Scientist: The surface this nanobody covers spans helices, strands and loops of a winged helix-turn-helix domain-containing protein from Gammaproteobacteria. Numbering is sequential along each chain.

Target: MVEQYWVGDFFVDLSRNQISHQGECQTLAPKALAVLTCLAQNQGKVISLDTLLDTVWPDTVVSPNTLQRSIAQLRKALGDDGKVQGYIQTHAKKGYSLECEVRWGSKRAS

Starting binder: DVQLQESGGGLVQAGGSLRLSCAASGSIDDFLMTGWWRQAPGKEREFVARITSEGRIKLADSVKGRFTISIDSAENTLALQMNRLKPEDTAVYYCFAFDGNVYWGQGTQVTVSS

A model of the two together, with the target as the first chain:
Amino acid sequence: MVEQYWVGDFFVDLSRNQISHQGECQTLAPKALAVLTCLAQNQGKVISLDTLLDTVWPDTVVSPNTLQRSIAQLRKALGDDGKVQGYIQTHAKKGYSLECEVRWGSKRAS
Amino acid sequence: DVQLQESGGGLVQAGGSLRLSCAASGSIDDFLMTGWWRQAPGKEREFVARITSEGRIKLADSVKGRFTISIDSAENTLALQMNRLKPEDTAVYYCFAFDGNVYWGQGTQVTVSS
């Protein structure tokens, strides 16, 4: 099971529930990181909301407010400032995609 | 800005039926997900039903076989058909829509007398 990966220049460490970039580290909710991981495993593909819900919340019914907060937390952590299209794209009627290079493996790889 | 308005609530005897509607100011077909939650006095808001843009439906176990959720694209509404109502279904019913942001209606009261 892969517990670490890169989304562009952002390093994701699932074992610590953290995203780091340029020496700064943020702790995110485990479910928010599970959303990111689902998108990263399907980098460049549009993932339906059904797939996200089945993958991240298989045994519970997430409230729409919690779902909104999870996406917002991820966008903020990945540096989405609203001026340039962010890595996480919403596709009306369809779902979400991660439009960024993903590299699997630890910081020490190479 | 999206606005939602519920209608169709009221008083009904146990065993009866009601049909709730939720009108949207924008196109109902543009959302990733729409649905209904409800809140009884003194309780937290609880899930009732949802439908995603792919048409997949999920219902709370307590309403399966009795409630049906649907979208009427021609009328631009979300509907909840509630059959075989029980006193335990008494609550304020809220519709919601989700496109990355969440939008809630103001709620409609459903009261089921025994």

Colleague: Structures and outcomes here are all computed, with no assay behind them. Each candidate is built on and compared with the incumbent, the best design so far.

Scientist: Take R56K with F98M. In CDR2, R56 touches target D50 and salt-bridges target D54; in CDR3, F98 rests against target L49, L67 and Q68. Is the predicted grip firmer?

Colleague: No, about as firm, so the incumbent stays. K56 loses the salt bridge, and M98 trades target L49 for P64. Methionine may be a passable hydrophobic substitute.

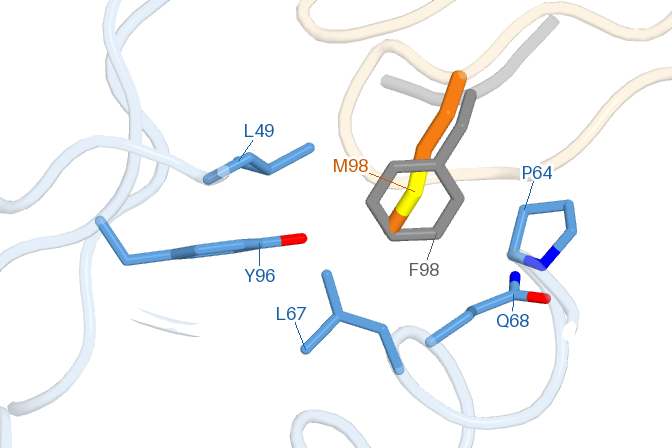
F98M beside target L49, P64, L67, Q68 and Y96, with the old side chain gray, the new one orange and target residues blue. Dashes in these pictures mark polar contacts in a single prediction; the discussion ignores those that don't recur across predictions.

Scientist: D30 in CDR1 salt-bridges target K93, and R50 in CDR2 grazes target L53. True or false: D30E with R50I weakens predicted binding.

Colleague: True. E30 loses the bridge, I50 only brushes target V61, and binder K58 comes off V61. Keeping the charge may not suffice if the reach changes, though either mutation could be responsible.

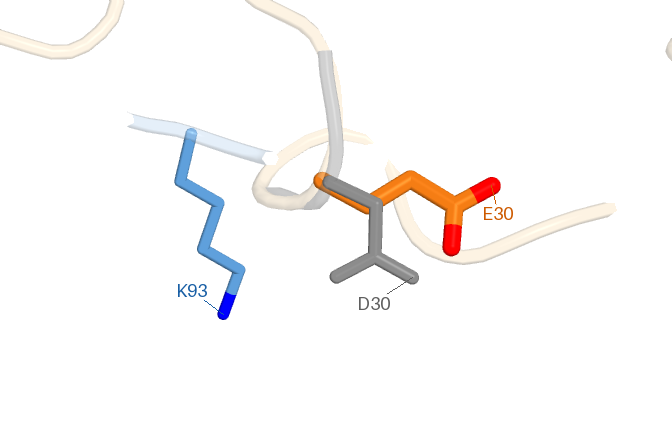
D30E beside target K93.

Scientist: L32 in CDR1 contacts target K93, K94 and Y96; G100 in CDR3 skims target Q68 and Y96. Should L32F with G100Q enhance or reduce affinity?

Colleague: It is expected to reduce it. F32 shifts toward target L49 and the stretch around H91, and Q100 hydrogen-bonds to target T90. But binder T52 loses its hydrogen bond to target D50, so the added bulk may unsettle neighboring contacts.

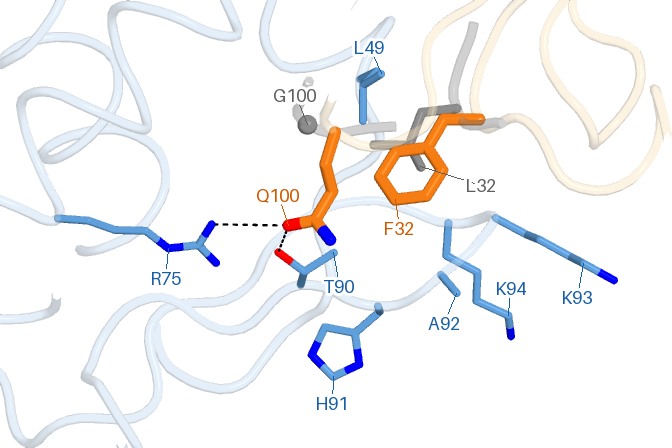
L32F and G100Q among target L49, R75 and T90 through K94.

Scientist: Is binding preserved with G100P alone, replacing that lightly contacting glycine?

Colleague: No, predicted binding falls sharply, and no reliable complex emerges. Proline's ring probably restricts the backbone in a way this loop cannot accommodate.

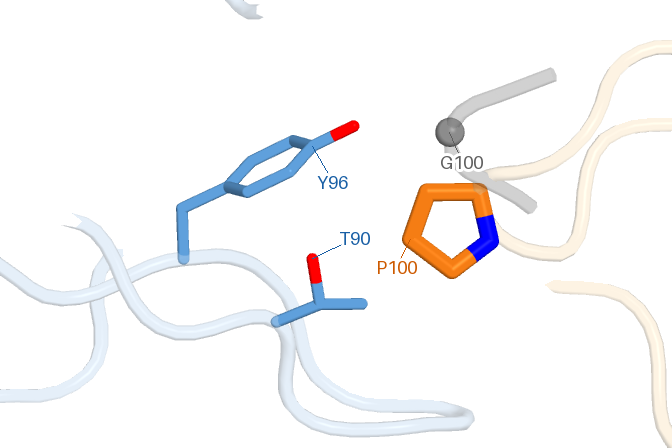
G100P near target T90 and Y96.

Scientist: F96 in CDR3 lies against target P64. Does F96M hold the target more firmly?

Colleague: No, far less firmly in the prediction, with the binder's placement uncertain. Aromatic rings stack well on proline, and a flexible methionine may not replace that fit.

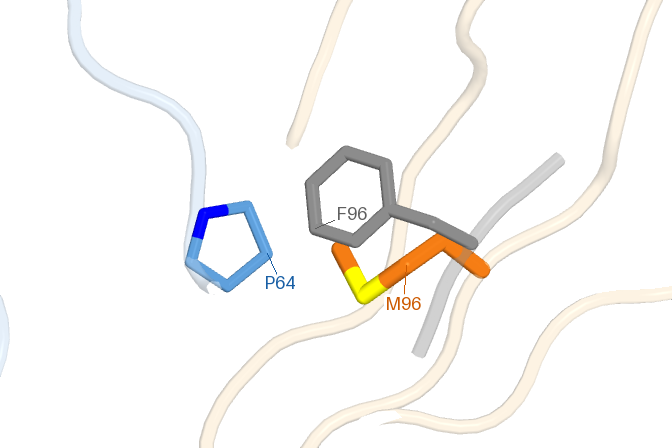
F96M beside target P64.

Scientist: In CDR2, E54 hydrogen-bonds to target S48 but sits near the like-charged target D50, while K58 touches target V61. True or false: E54D with K58M makes a weaker binder.

Colleague: False, it is predicted to be stronger and becomes the incumbent. Binder D54 loses the hydrogen bond and remains near target D50; M58 still touches V61. Methionine may suit that nonpolar neighbor better, but the contacts don't settle which mutation helps.

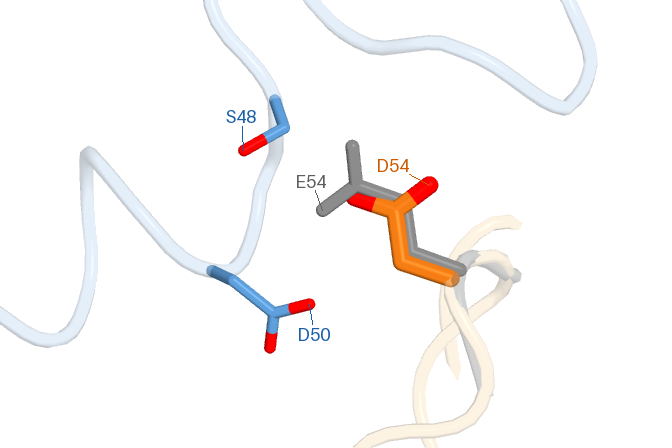
E54D beside target S48 and D50.

Scientist: F31 in CDR1 just brushes target K93, and G100 still skims target Q68 and Y96. Is F31I with G100P enhancing or reducing?

Colleague: Strongly reducing, by the prediction, and no dependable arrangement appears. G100P did that alone, so this says little about F31I.

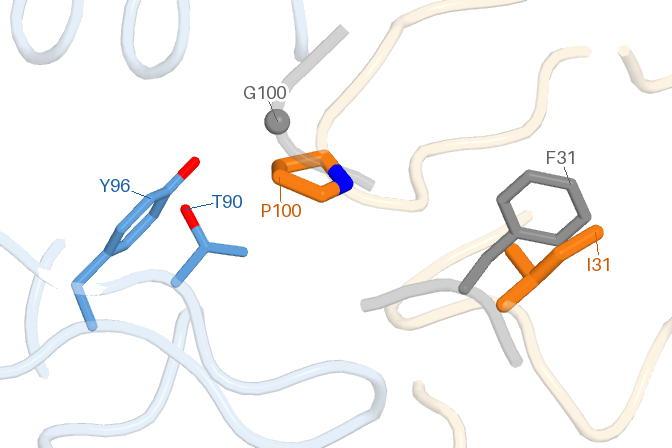
G100P, from the pair with F31I, near target T90 and Y96.

Scientist: D30F replaces the salt-bridge partner of target K93, and N101S changes a CDR3 residue grazing target Q68. Is binding preserved?

Colleague: No, predicted binding is reduced. F30 lies against K93 with a hydrogen bond between their backbones, and S101 still only grazes Q68. The lost charge pair is a plausible cause, though not isolated.

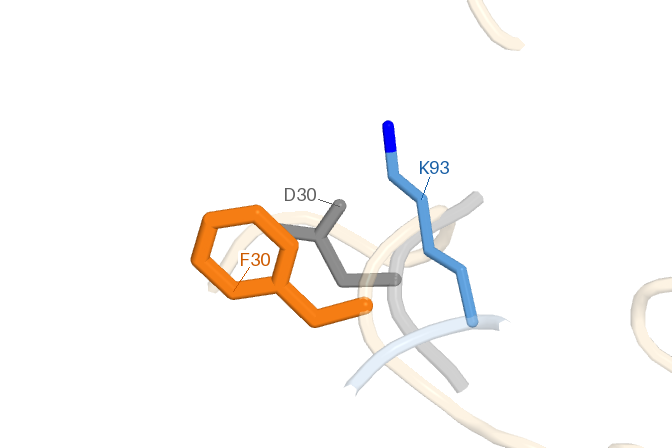
D30F beside target K93.

Scientist: What about F96L with G100A, changing the ring on target P64 and the glycine near target Q68 and Y96? A firmer hold?

Colleague: No, a much looser one is predicted, without a trustworthy structure. Losing the ring could be enough, as with F96M, so alanine's role is unknown.

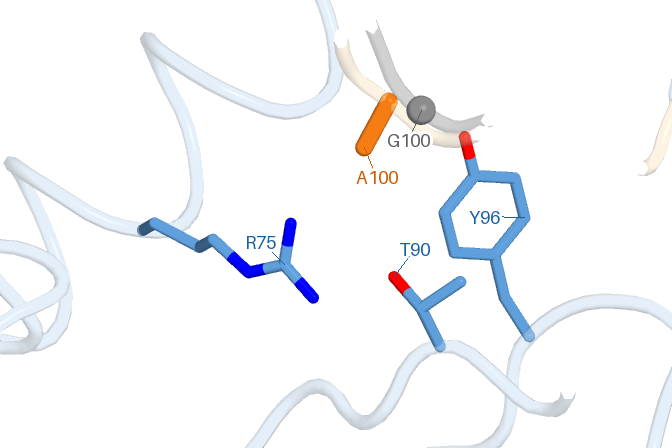
G100A near target R75, T90 and Y96.

Scientist: V102 in CDR3 contacts target P64, N65 and Q68, with a backbone hydrogen bond to Q68. True or false: V102G weakens binding.

Colleague: True, the predicted loss is large, and the binder has no convincing placement. Glycine removes the side chain facing that helix and may also loosen the loop.

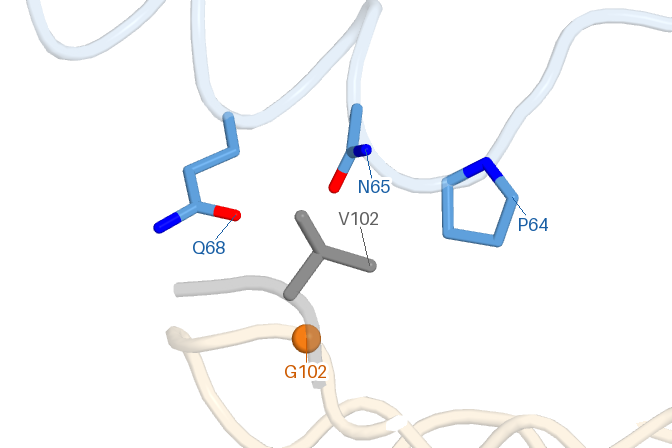
V102G beside target P64, N65 and Q68.

Scientist: F98V changes the ring against target L49, L67 and Q68. Which way should affinity move?

Colleague: It is expected to fall. V98 keeps only L49, and binder T52 loses its hydrogen bond to target D50. Valine seems too short to span a patch that phenylalanine and methionine both reach across.

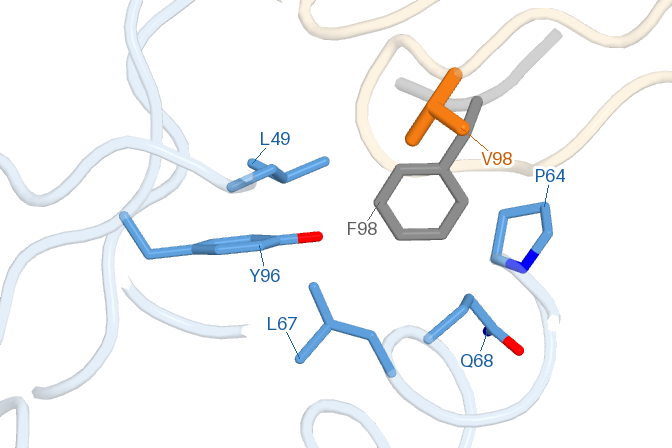
F98V among target L49, P64, L67, Q68 and Y96.

Scientist: F96W with F98I changes both rings, one on target P64 and one on target L49, L67 and Q68. Does binding survive?

Colleague: No, it is predicted to drop steeply, leaving no credible complex. Tryptophan may be too bulky or isoleucine too short; the pair can't distinguish these.

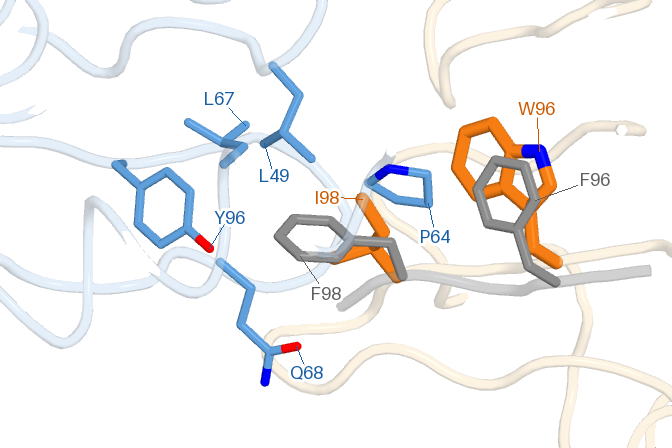
F98I and F96W among target L49, P64, L67, Q68 and Y96.

Scientist: M33 in CDR1 touches target L49, and R56 meets target D50 and D54. Does M33D with R56Q bind more firmly?

Colleague: No, much less firmly in the prediction, and its position is unreliable. Putting an acid beside leucine while removing a positive charge beside two acids could hurt on both counts.

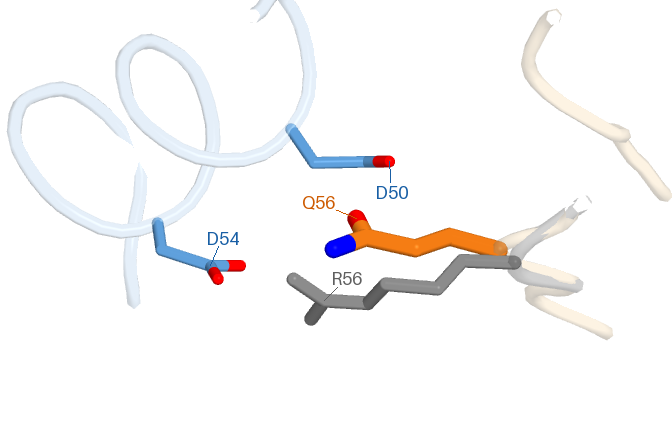
R56Q beside target D50 and D54, with the variant laid onto the earlier design's pose.

Scientist: G100D puts an acid in place of the glycine skimming target Q68 and Y96. True or false: binding weakens.

Colleague: False, predicted binding strengthens, making this the incumbent. D100 salt-bridges target R75 and hydrogen-bonds to target T90 and Y96, although binder V102 loses its backbone bond to Q68. The carboxylate apparently satisfies polar partners that glycine left unused.

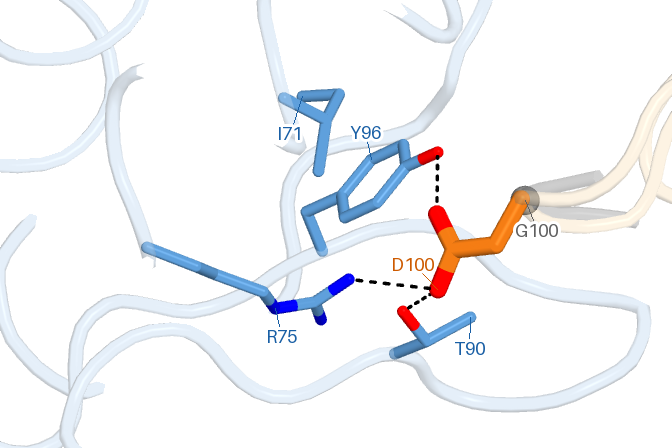
G100D among target I71, R75, T90 and Y96.

Scientist: L32 contacts target K93, K94 and Y96, and R56 still pairs with target D54. Is L32F with R56S enhancing or reducing?

Colleague: Reducing is the expectation. F32 again leaves target K94 and Y96 for L49 and the stretch from T90 to K93. S56 loses the bridge and hardly reaches target D50. Either change could explain it.

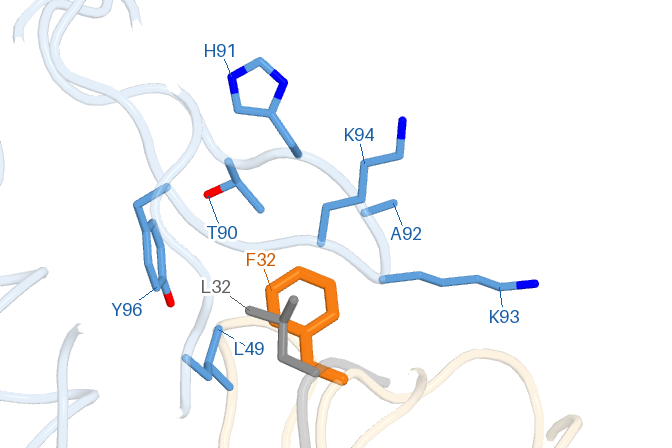
L32F among target L49, T90 through K94, and Y96.

Scientist: S53 in CDR2 touches target K93 and hydrogen-bonds to its backbone; V102 contacts target P64, N65 and Q68. Is binding preserved with S53G and V102T?

Colleague: Yes, essentially preserved in the prediction, and the incumbent stays. G53 loses its hydrogen bond, while T102 keeps a valine-like shape and adds hydrogen bonds to Q68 and the P64 backbone. Gain and loss may cancel.

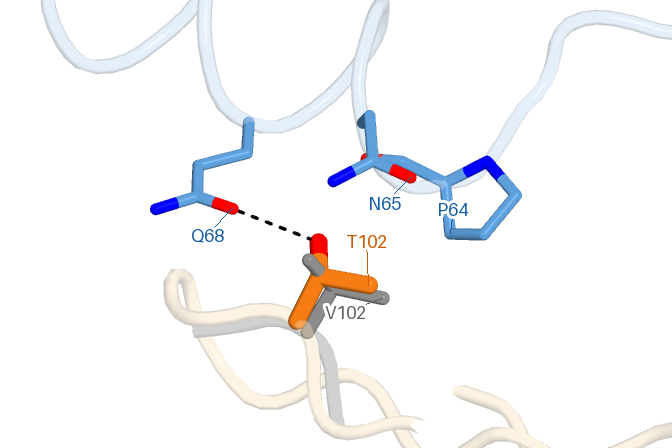
V102T beside target P64, N65 and Q68.

Scientist: Which design comes out best overall?

Colleague: The one carrying E54D, K58M and G100D, predicted to bind far better than the start, with a confidently modelled interface.

Final binder: DVQLQESGGGLVQAGGSLRLSCAASGSIDDFLMTGWWRQAPGKEREFVARITSDGRIMLADSVKGRFTISIDSAENTLALQMNRLKPEDTAVYYCFAFDDNVYWGQGTQVTVSS

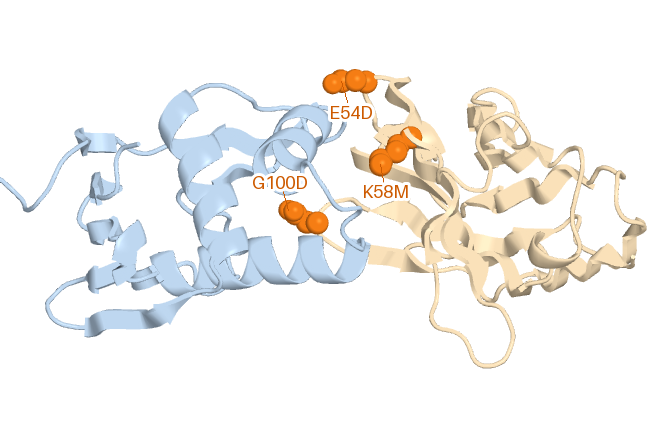
The whole final complex, with the target pale blue, the binder pale orange and side chains that differ from the start as orange spheres.

Scientist: So what does this target want from a binder?

Colleague: The predictions favor nonpolar contacts flanked by matched charges. Binder F96 and framework W37 and W104 cover target P64. Position 98 needs a long hydrophobic side chain reaching target L67 and Q68, and 102 suits valine or perhaps threonine. The clearest gain is aspartate at 100, facing target R75, T90 and Y96.

With less certainty, since these were changed in pairs, they favor binder D30 by target K93, L32 beside it, M33 on target L49, a positive residue at 56 facing target D50 and D54, and binder D54 together with M58. They argue against proline at 100, glycine at 102, valine at 98 and replacing F96.